The target is an SCP2 domain-containing protein from Bacillaceae.

Target sequence: MSVENAFQELQLKMNAQPEGIQRLNAVYQFNLNDDKVYQFAFHEGQVEMAEGEGKSPDCTLQLSDENVLKMIEGNFNTTMAYMTGKLKVKGDIGLALKLQSALEKYQ

Starting binder sequence: SEEAKLLEELAPLYREVLVLKVEIADAKGDKAALKRLRKKVKKLSKKVNKKIKRAKKNQPRAARILRKPIRVLEKTKRTVEAEIEAALQ

Backbone model:
């Protein structure tokens, strides 16, 4: 499954069952392989995914395509990845933890 | 490997530190909750310090290989200690 398809599927799942994202109110940016950039904007129990940097991110996650797919699937240890440098975070690290907790509800 | 096993032991502690960081931010203005969180921070800080000290003593090669992850854990722990004290002022 491509990253774009995985992100689109996640967006649909979250918007169909928004109780898992009610506490998220931030713009997350994913910087992936080959300078690919995606943003997830969470607001009032809804999420909008877009390619590019159209919004000002509150939390930027830099990781590989493979690792973001593992994160979505629940096969990614975010704290270990951050400690080892496989995941780089710009902005509030607490927002990254909140995102991980929300993702666990859709895995 | 010995360093991989040590990292598996450190990662849960780091997650606990991050959870406390989020809880302190969420409890802003609630002094009773913040006082309970300060106790949790003190307990976790001792646990982290003990684990790192034992790792450096008993697994010095593994601890040297993992010096950057250990520094991340120590720095974040100190940040959380400072944040709880600032929140209670």

Every structure and change in binding described here is a computed prediction, not a measurement.

Problem: The starting binder is the first template, meaning the best design so far. Its Asn49, in helix 2, has no stable contact with the target. What happens to affinity when Asn49Asp is introduced?

Solution: Predicted affinity holds about steady, and the template is unchanged. Asp49 also stays clear of the target, so its negative charge probably goes unnoticed.

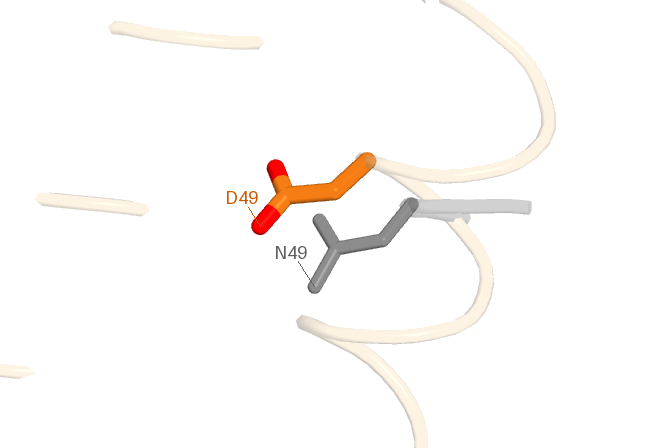
Asn49Asp, with the old side chain gray and the new one orange; target residues, blue in close-ups, are too distant to appear here. These views use one predicted model apiece and draw its polar contacts as dashes; the text follows the consensus of the predictions, so the two can differ.

Problem: Binder Arg15, in helix 1, grazes target Thr79, Leu97 and Ser101. Does Arg15Ala give the target a stronger partner than the template?

Solution: No, a weaker one is predicted. The mutant cannot be placed reliably on the target. Light as arginine's contacts are, a lone methyl group may be too small to replace them.

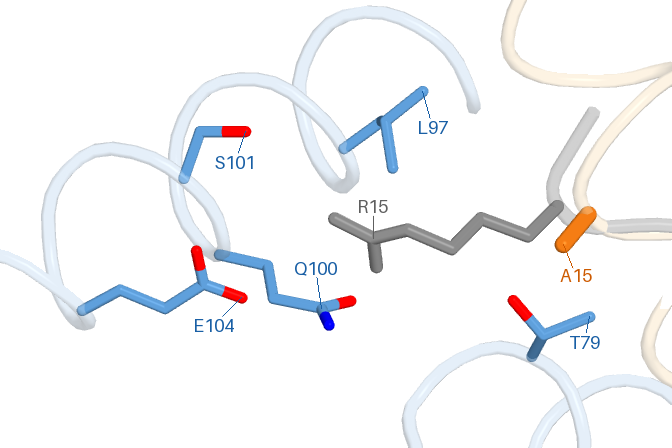
Arg15Ala, near target Thr79, Leu97 and Ser101.

Problem: Binder Pro69, in helix 3, rests against target Met83. Does Pro69Arg push affinity up or down?

Solution: Down, by prediction, and no dependable bound arrangement emerges. Proline's compact nonpolar ring plausibly suits the greasy methionine better than a long, charged side chain does.

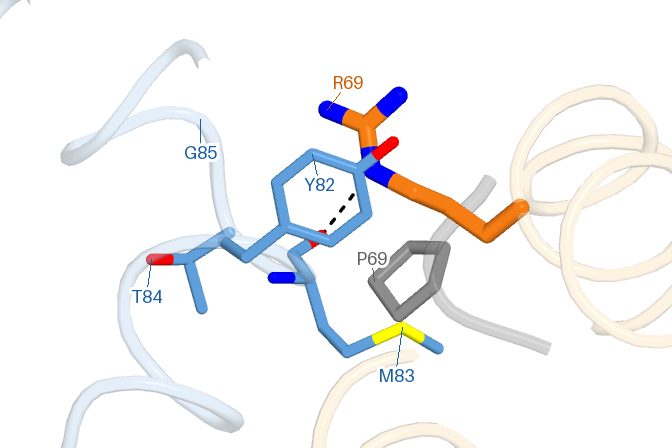
Pro69Arg, beside target Tyr82, Met83, Thr84 and Gly85.

Problem: The template still has Arg15 brushing target Thr79, Leu97 and Ser101. What happens to affinity with Arg15Gln?

Solution: Predicted affinity falls. Glutamine is longer than alanine and can form hydrogen bonds, but these traits alone seem insufficient. The mutant's placement is too uncertain for contacts to explain why.

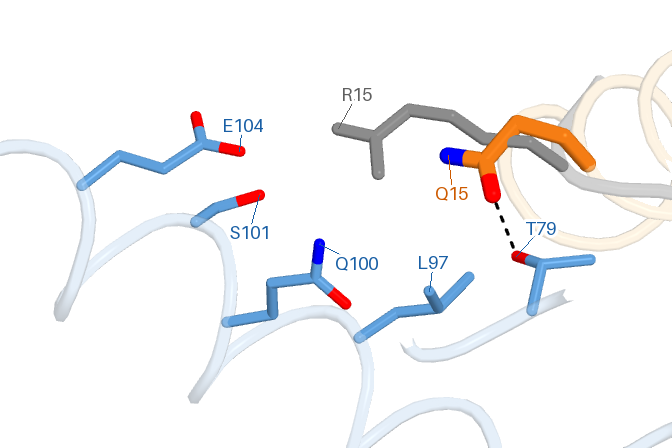
Arg15Gln, with target Thr79, Leu97 and Ser101 nearby.

Problem: Binder Val19, in helix 1, just reaches target Leu97. Could you check whether Val19Phe makes a stronger partner?

Solution: It makes a weaker one in the prediction, with no trustworthy position on the target. A bigger hydrophobic group might seem a way to reach Leu97, but the rigid ring may not fit the available space.

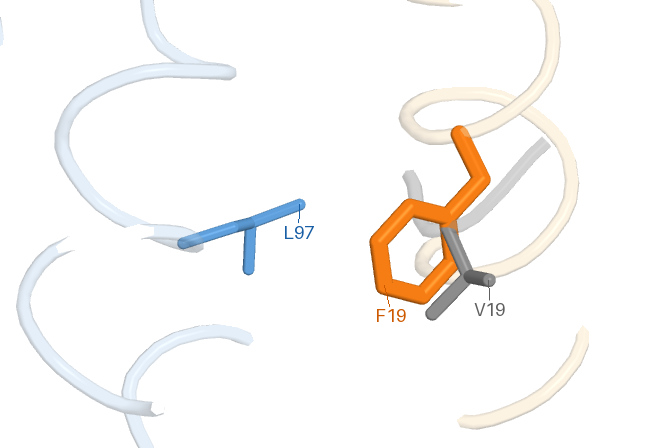
Val19Phe, opposite target Leu97.

Problem: Binder Tyr14, in helix 1, lies against target Thr79, Tyr82 and Met83. In your opinion, does Tyr14Leu move affinity up or down?

Solution: Up, by a large predicted margin, and this mutant becomes the template. Leu14 keeps target Thr79 and Met83 and gives up Tyr82, while binder Leu10 and Leu73 now also meet Met83. The smaller, still hydrophobic side chain probably lets helices 1 and 3 settle around that methionine.

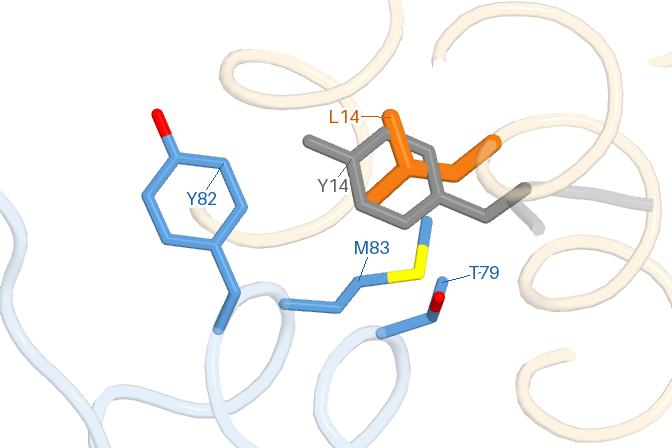
Tyr14Leu, among target Thr79, Tyr82 and Met83.

Problem: The template's Leu14 now touches target Thr79 and Met83. What happens to affinity when Leu14Gly is introduced?

Solution: Predicted affinity falls sharply. Gly14 hardly reaches either residue; binder Leu7 and Leu10 also lose target Met83, and binder Ala11 loses target Met80. Removing the side chain likely leaves a hollow, and glycine's flexibility may loosen the helix carrying those neighbours.

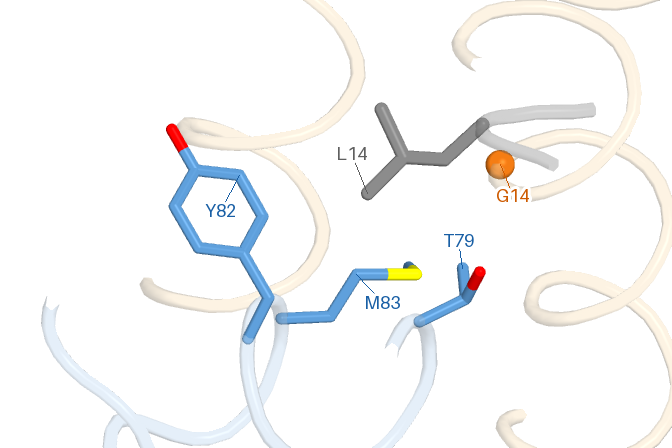
Leu14Gly, facing target Thr79, Tyr82 and Met83.

Problem: Binder Leu7, early in helix 1, nestles against target Met80, Met83 and Thr84. Does Leu7Tyr give the target a stronger partner?

Solution: No, a far weaker one is expected. Tyr7 touches the same residues and adds a hydrogen bond to the Met80 backbone, but binder Leu10 loses target Met83. The bulky ring may disturb nearby packing at a cost the new bond cannot repay.

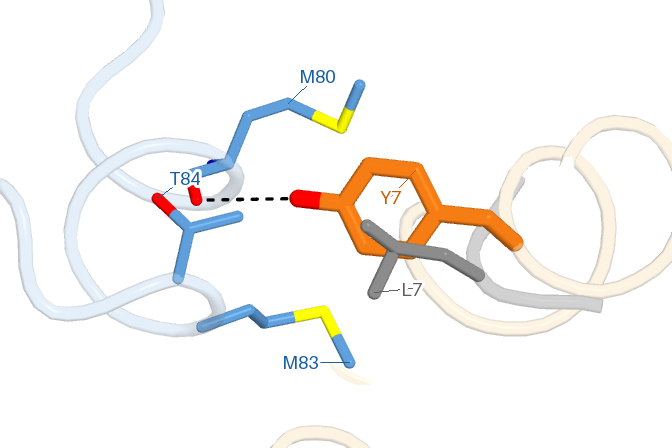
Leu7Tyr, alongside target Met80, Met83 and Thr84.

Problem: Binder Leu37, in helix 2, makes no lasting contact with the target. Does Leu37Ile push affinity up or down?

Solution: Neither direction, it seems from the prediction, so the template keeps Leu37. Ile37 is also outside the interface, where exchanging similar hydrophobic residues presumably matters little.

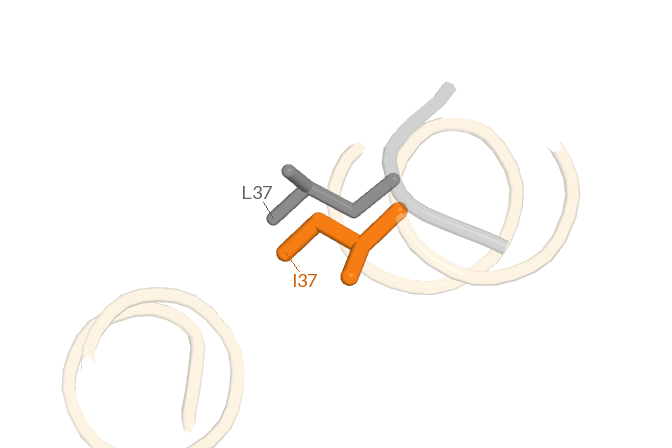
Leu37Ile, with no target residue near enough to show.

Problem: In the present template, Arg15 leans on target Thr79. What happens to affinity with Arg15His?

Solution: Predicted affinity rises, and the substitution joins the template. His15 keeps the contact with Thr79 and adds a hydrogen bond to it. Its compact ring may hold a polar atom at the threonine in a way that flexible arginine and glutamine do not, and alanine cannot.

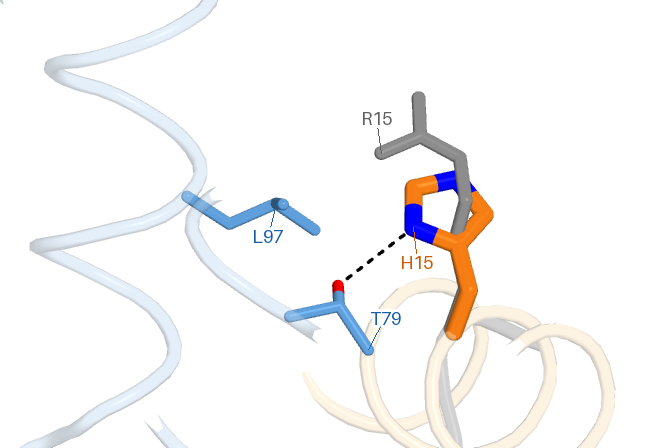
Arg15His, near target Thr79 and Leu97.

Problem: Binder Leu10, in helix 1, presses against target Met83. Is the Leu10Lys mutant a stronger partner than the template?

Solution: No, it is modelled as weaker. Lys10 only skims Met83. Its charged tip prefers water, which probably draws the side chain away from the methionine that leucine helps cover.

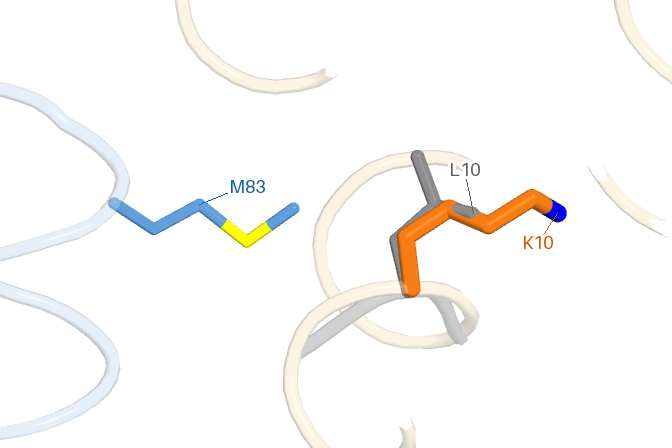
Leu10Lys, beside target Met83.

Problem: Binder Leu10 contacts target Met83, while Val22, farther along helix 1, covers target Gly94, Leu97 and Lys98. Which way does Leu10Ile/Val22Thr push affinity?

Solution: Steeply down, in the prediction. Ile10 still meets Met83, but binder Leu73 loses it, and Thr22 retains only Gly94. Threonine's hydroxyl may suit this largely nonpolar patch poorly, and isoleucine's different branching may upset the fit around Met83. Neither substitution is tested alone, so their shares are unknown.

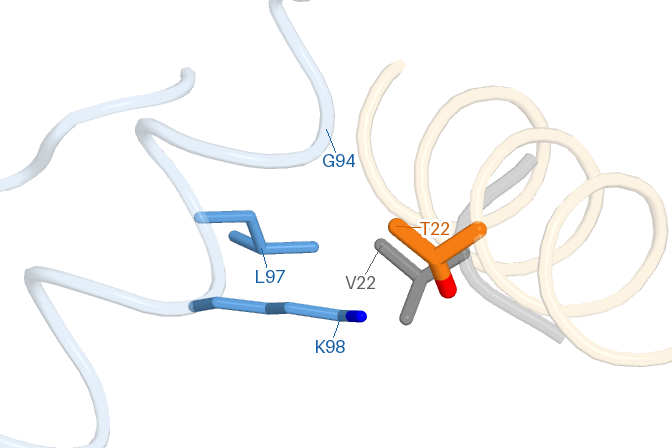
Val22Thr, opposite target Gly94, Leu97 and Lys98.

Problem: In binder helix 1, Leu14 touches target Thr79 and Met83, and Leu18 touches target Ile93. What happens to affinity with Leu14Ser/Leu18Pro?

Solution: Predicted affinity falls a long way, and the binder sits differently on the target. Ser14 contacts Met83 and hydrogen-bonds to its backbone, while Pro18 has no consistent partner. A mid-helix proline probably distorts the backbone, and serine offers little hydrophobic surface; either or both could be responsible.

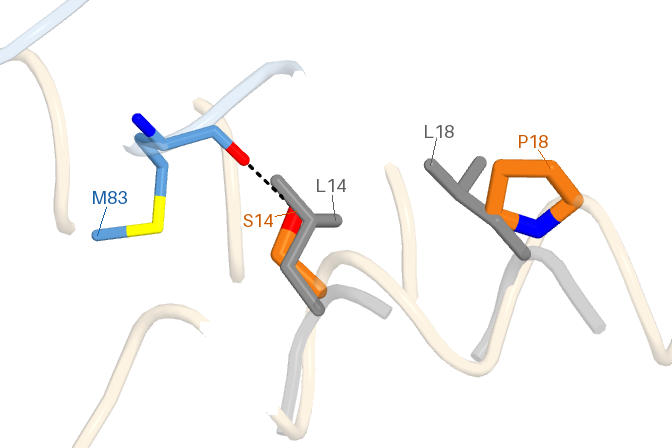
Leu14Ser/Leu18Pro near target Met83, with the old binder overlaid on the new pose.

Problem: Binder Ala11, in helix 1, touches target Met80. The binder's own Thr79, in helix 3, has no regular contact with the target. Does Ala11Val/Thr79Ile make a stronger partner?

Solution: Yes, a stronger partner is predicted, and both substitutions enter the template. Val11 spans target Thr79, Met80 and Met83, whereas binder Ile79 stays off the interface. Valine's extra nonpolar surface is a plausible cause, but the pair is not separated, and Ile79 could contribute through the binder's fold.

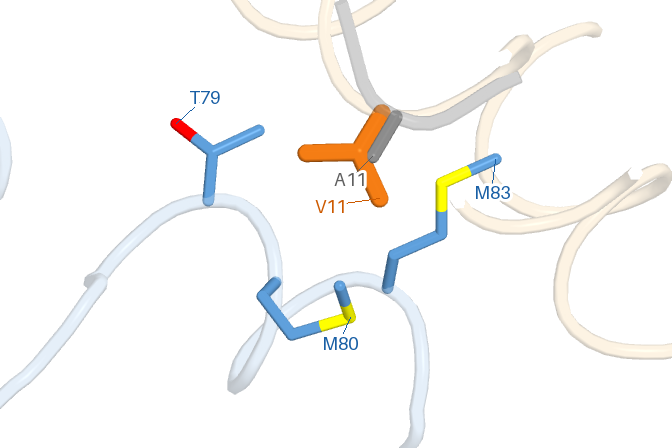
Ala11Val, among target Thr79, Met80 and Met83.

Problem: Binder Leu73 reaches target Met83 from helix 3. Would you expect Leu73Gln to send affinity up or down?

Solution: Down, as computed. Gln73 lets go of the target, binder Leu7 loses target Met83 and Thr84, and binder Leu10 loses Met83. Binder Lys68 gains contacts with target Tyr82 and Met83, including a hydrogen bond to the Tyr82 backbone. These apparently cannot compensate for a polar amide opening up the hydrophobic cluster.

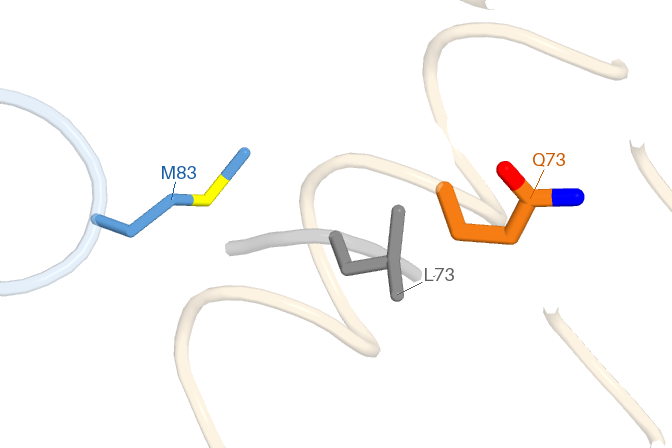
Leu73Gln, next to target Met83.

Problem: Binder Leu7 contacts target Met80, Met83 and Thr84, and binder Leu14 contacts target Thr79 and Met83. What happens to affinity when Leu7Ser/Leu14Tyr is introduced?

Solution: Predicted affinity falls heavily, leaving no credible complex to inspect. Serine likely strips nonpolar cover from the methionines, and tyrosine has already fared much worse than leucine at position 14 in the starting binder. The loss cannot be divided between them.

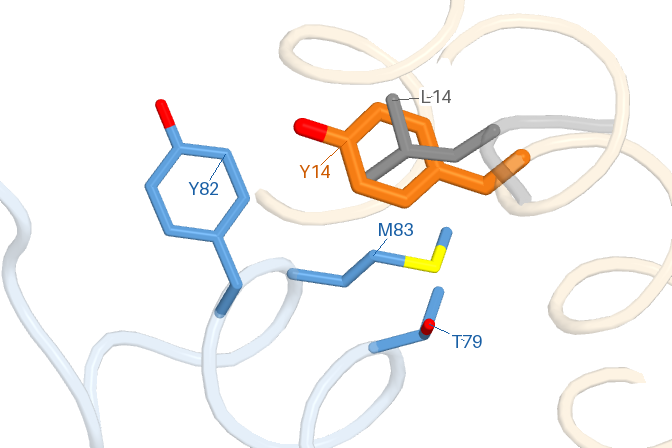
Leu14Tyr, facing target Thr79, Tyr82 and Met83.

Problem: Binder Val11 sits against target Thr79, Met80 and Met83. Could you check whether Val11Trp gives the target a stronger partner?

Solution: A roughly equivalent one is predicted, so Val11 stays. Trp11 keeps target Thr79 and Met80 but exchanges Met83 for Asn77. The position seems to have room for a large ring, with the gained contact perhaps offsetting the lost one.

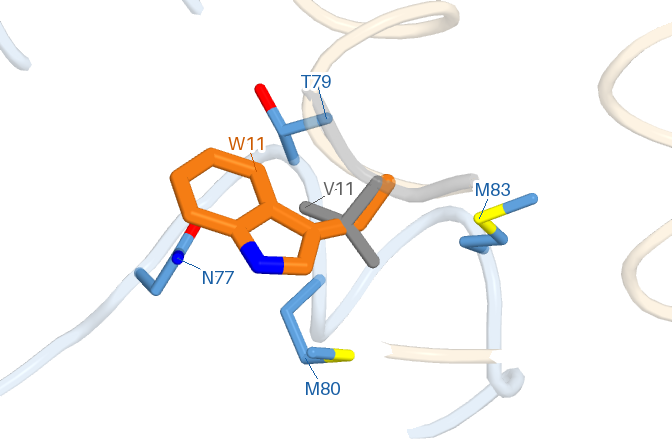
Val11Trp, with target Asn77, Thr79, Met80 and Met83.

Problem: Binder Val22 lies over target Gly94, Leu97 and Lys98. Does Val22Glu push affinity up or down?

Solution: Far down, according to the prediction. Glu22 touches only Lys98 and, despite their opposite charges, forms no salt bridge with it. The surface offered by glycine, leucine and lysine's hydrocarbon stem probably calls for a nonpolar partner, which also fits the result for the mutant carrying Thr22.

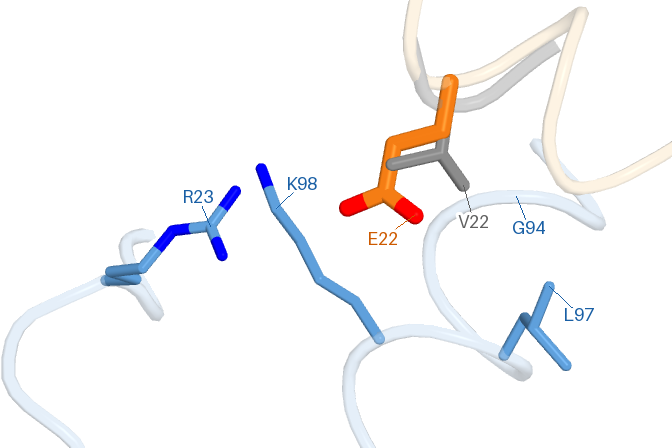
Val22Glu, near target Arg23, Gly94, Leu97 and Lys98.

Problem: Binder Leu10 is among the side chains surrounding target Met83. What happens to affinity with Leu10Met?

Solution: Predicted affinity holds roughly steady, and the template keeps leucine. Met10 maintains the Met83 contact, although binder Val11 no longer packs against Met83, nor binder His15 against target Thr79. Being flexible and, unlike lysine, uncharged, methionine seems an adequate stand-in.

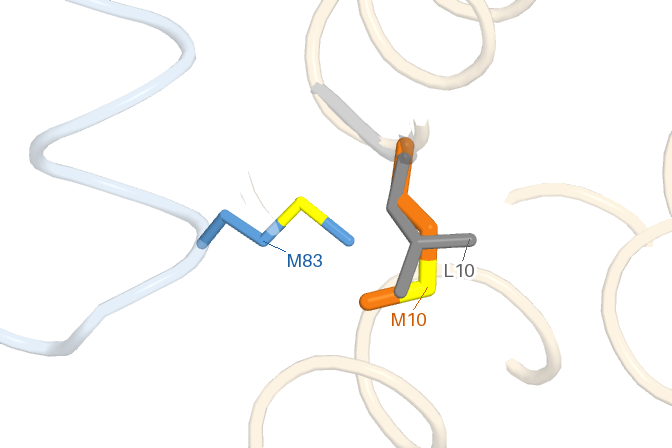
Leu10Met, alongside target Met83.

The best design overall carries Ala11Val/Tyr14Leu/Arg15His/Thr79Ile. It is predicted to bind far better than the starting binder, and its interface is modelled with confidence.

Final binder sequence: SEEAKLLEELVPLLHEVLVLKVEIADAKGDKAALKRLRKKVKKLSKKVNKKIKRAKKNQPRAARILRKPIRVLEKTKRIVEAEIEAALQ

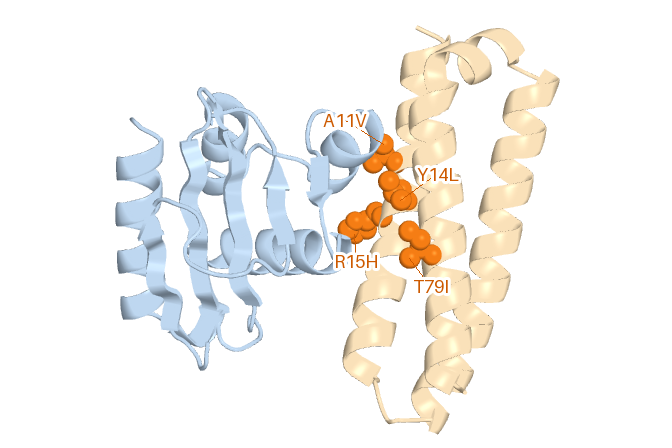
The whole final complex, with the target pale blue, the binder pale orange and the side chains that differ from the start as orange spheres.

The predictions favor, above all, a snug hydrophobic enclosure for target Met83 and its neighbours Thr79, Met80, Tyr82 and Thr84. The binder builds it from Leu7, Leu10, Val11 and Leu14 in helix 1, together with Pro69, Val72 and Leu73 in helix 3. Position 14 is sensitive to size, with leucine far ahead of both tyrosine and glycine. Position 10 accepts leucine or methionine, and position 11 valine or tryptophan. Beside this cluster, histidine is preferred at position 15, where it hydrogen-bonds to target Thr79.

At a second patch, the favored design sets nonpolar Leu18 against target Ile93 and compact Val22 against target Gly94, Leu97 and Lys98. Salt bridges join binder Lys21 to target Asp92 and binder Asp26 to target Arg23 and Lys98, though no mutant tests their worth.

The predictions argue against charged or polar replacements at binder positions 10, 22, 69 and 73, tyrosine at 7, phenylalanine at 19, alanine or glutamine at 15, and probably helix breakers along the binding face of helix 1. An added hydrogen bond accompanies a predicted gain only where the surrounding hydrophobic packing survives.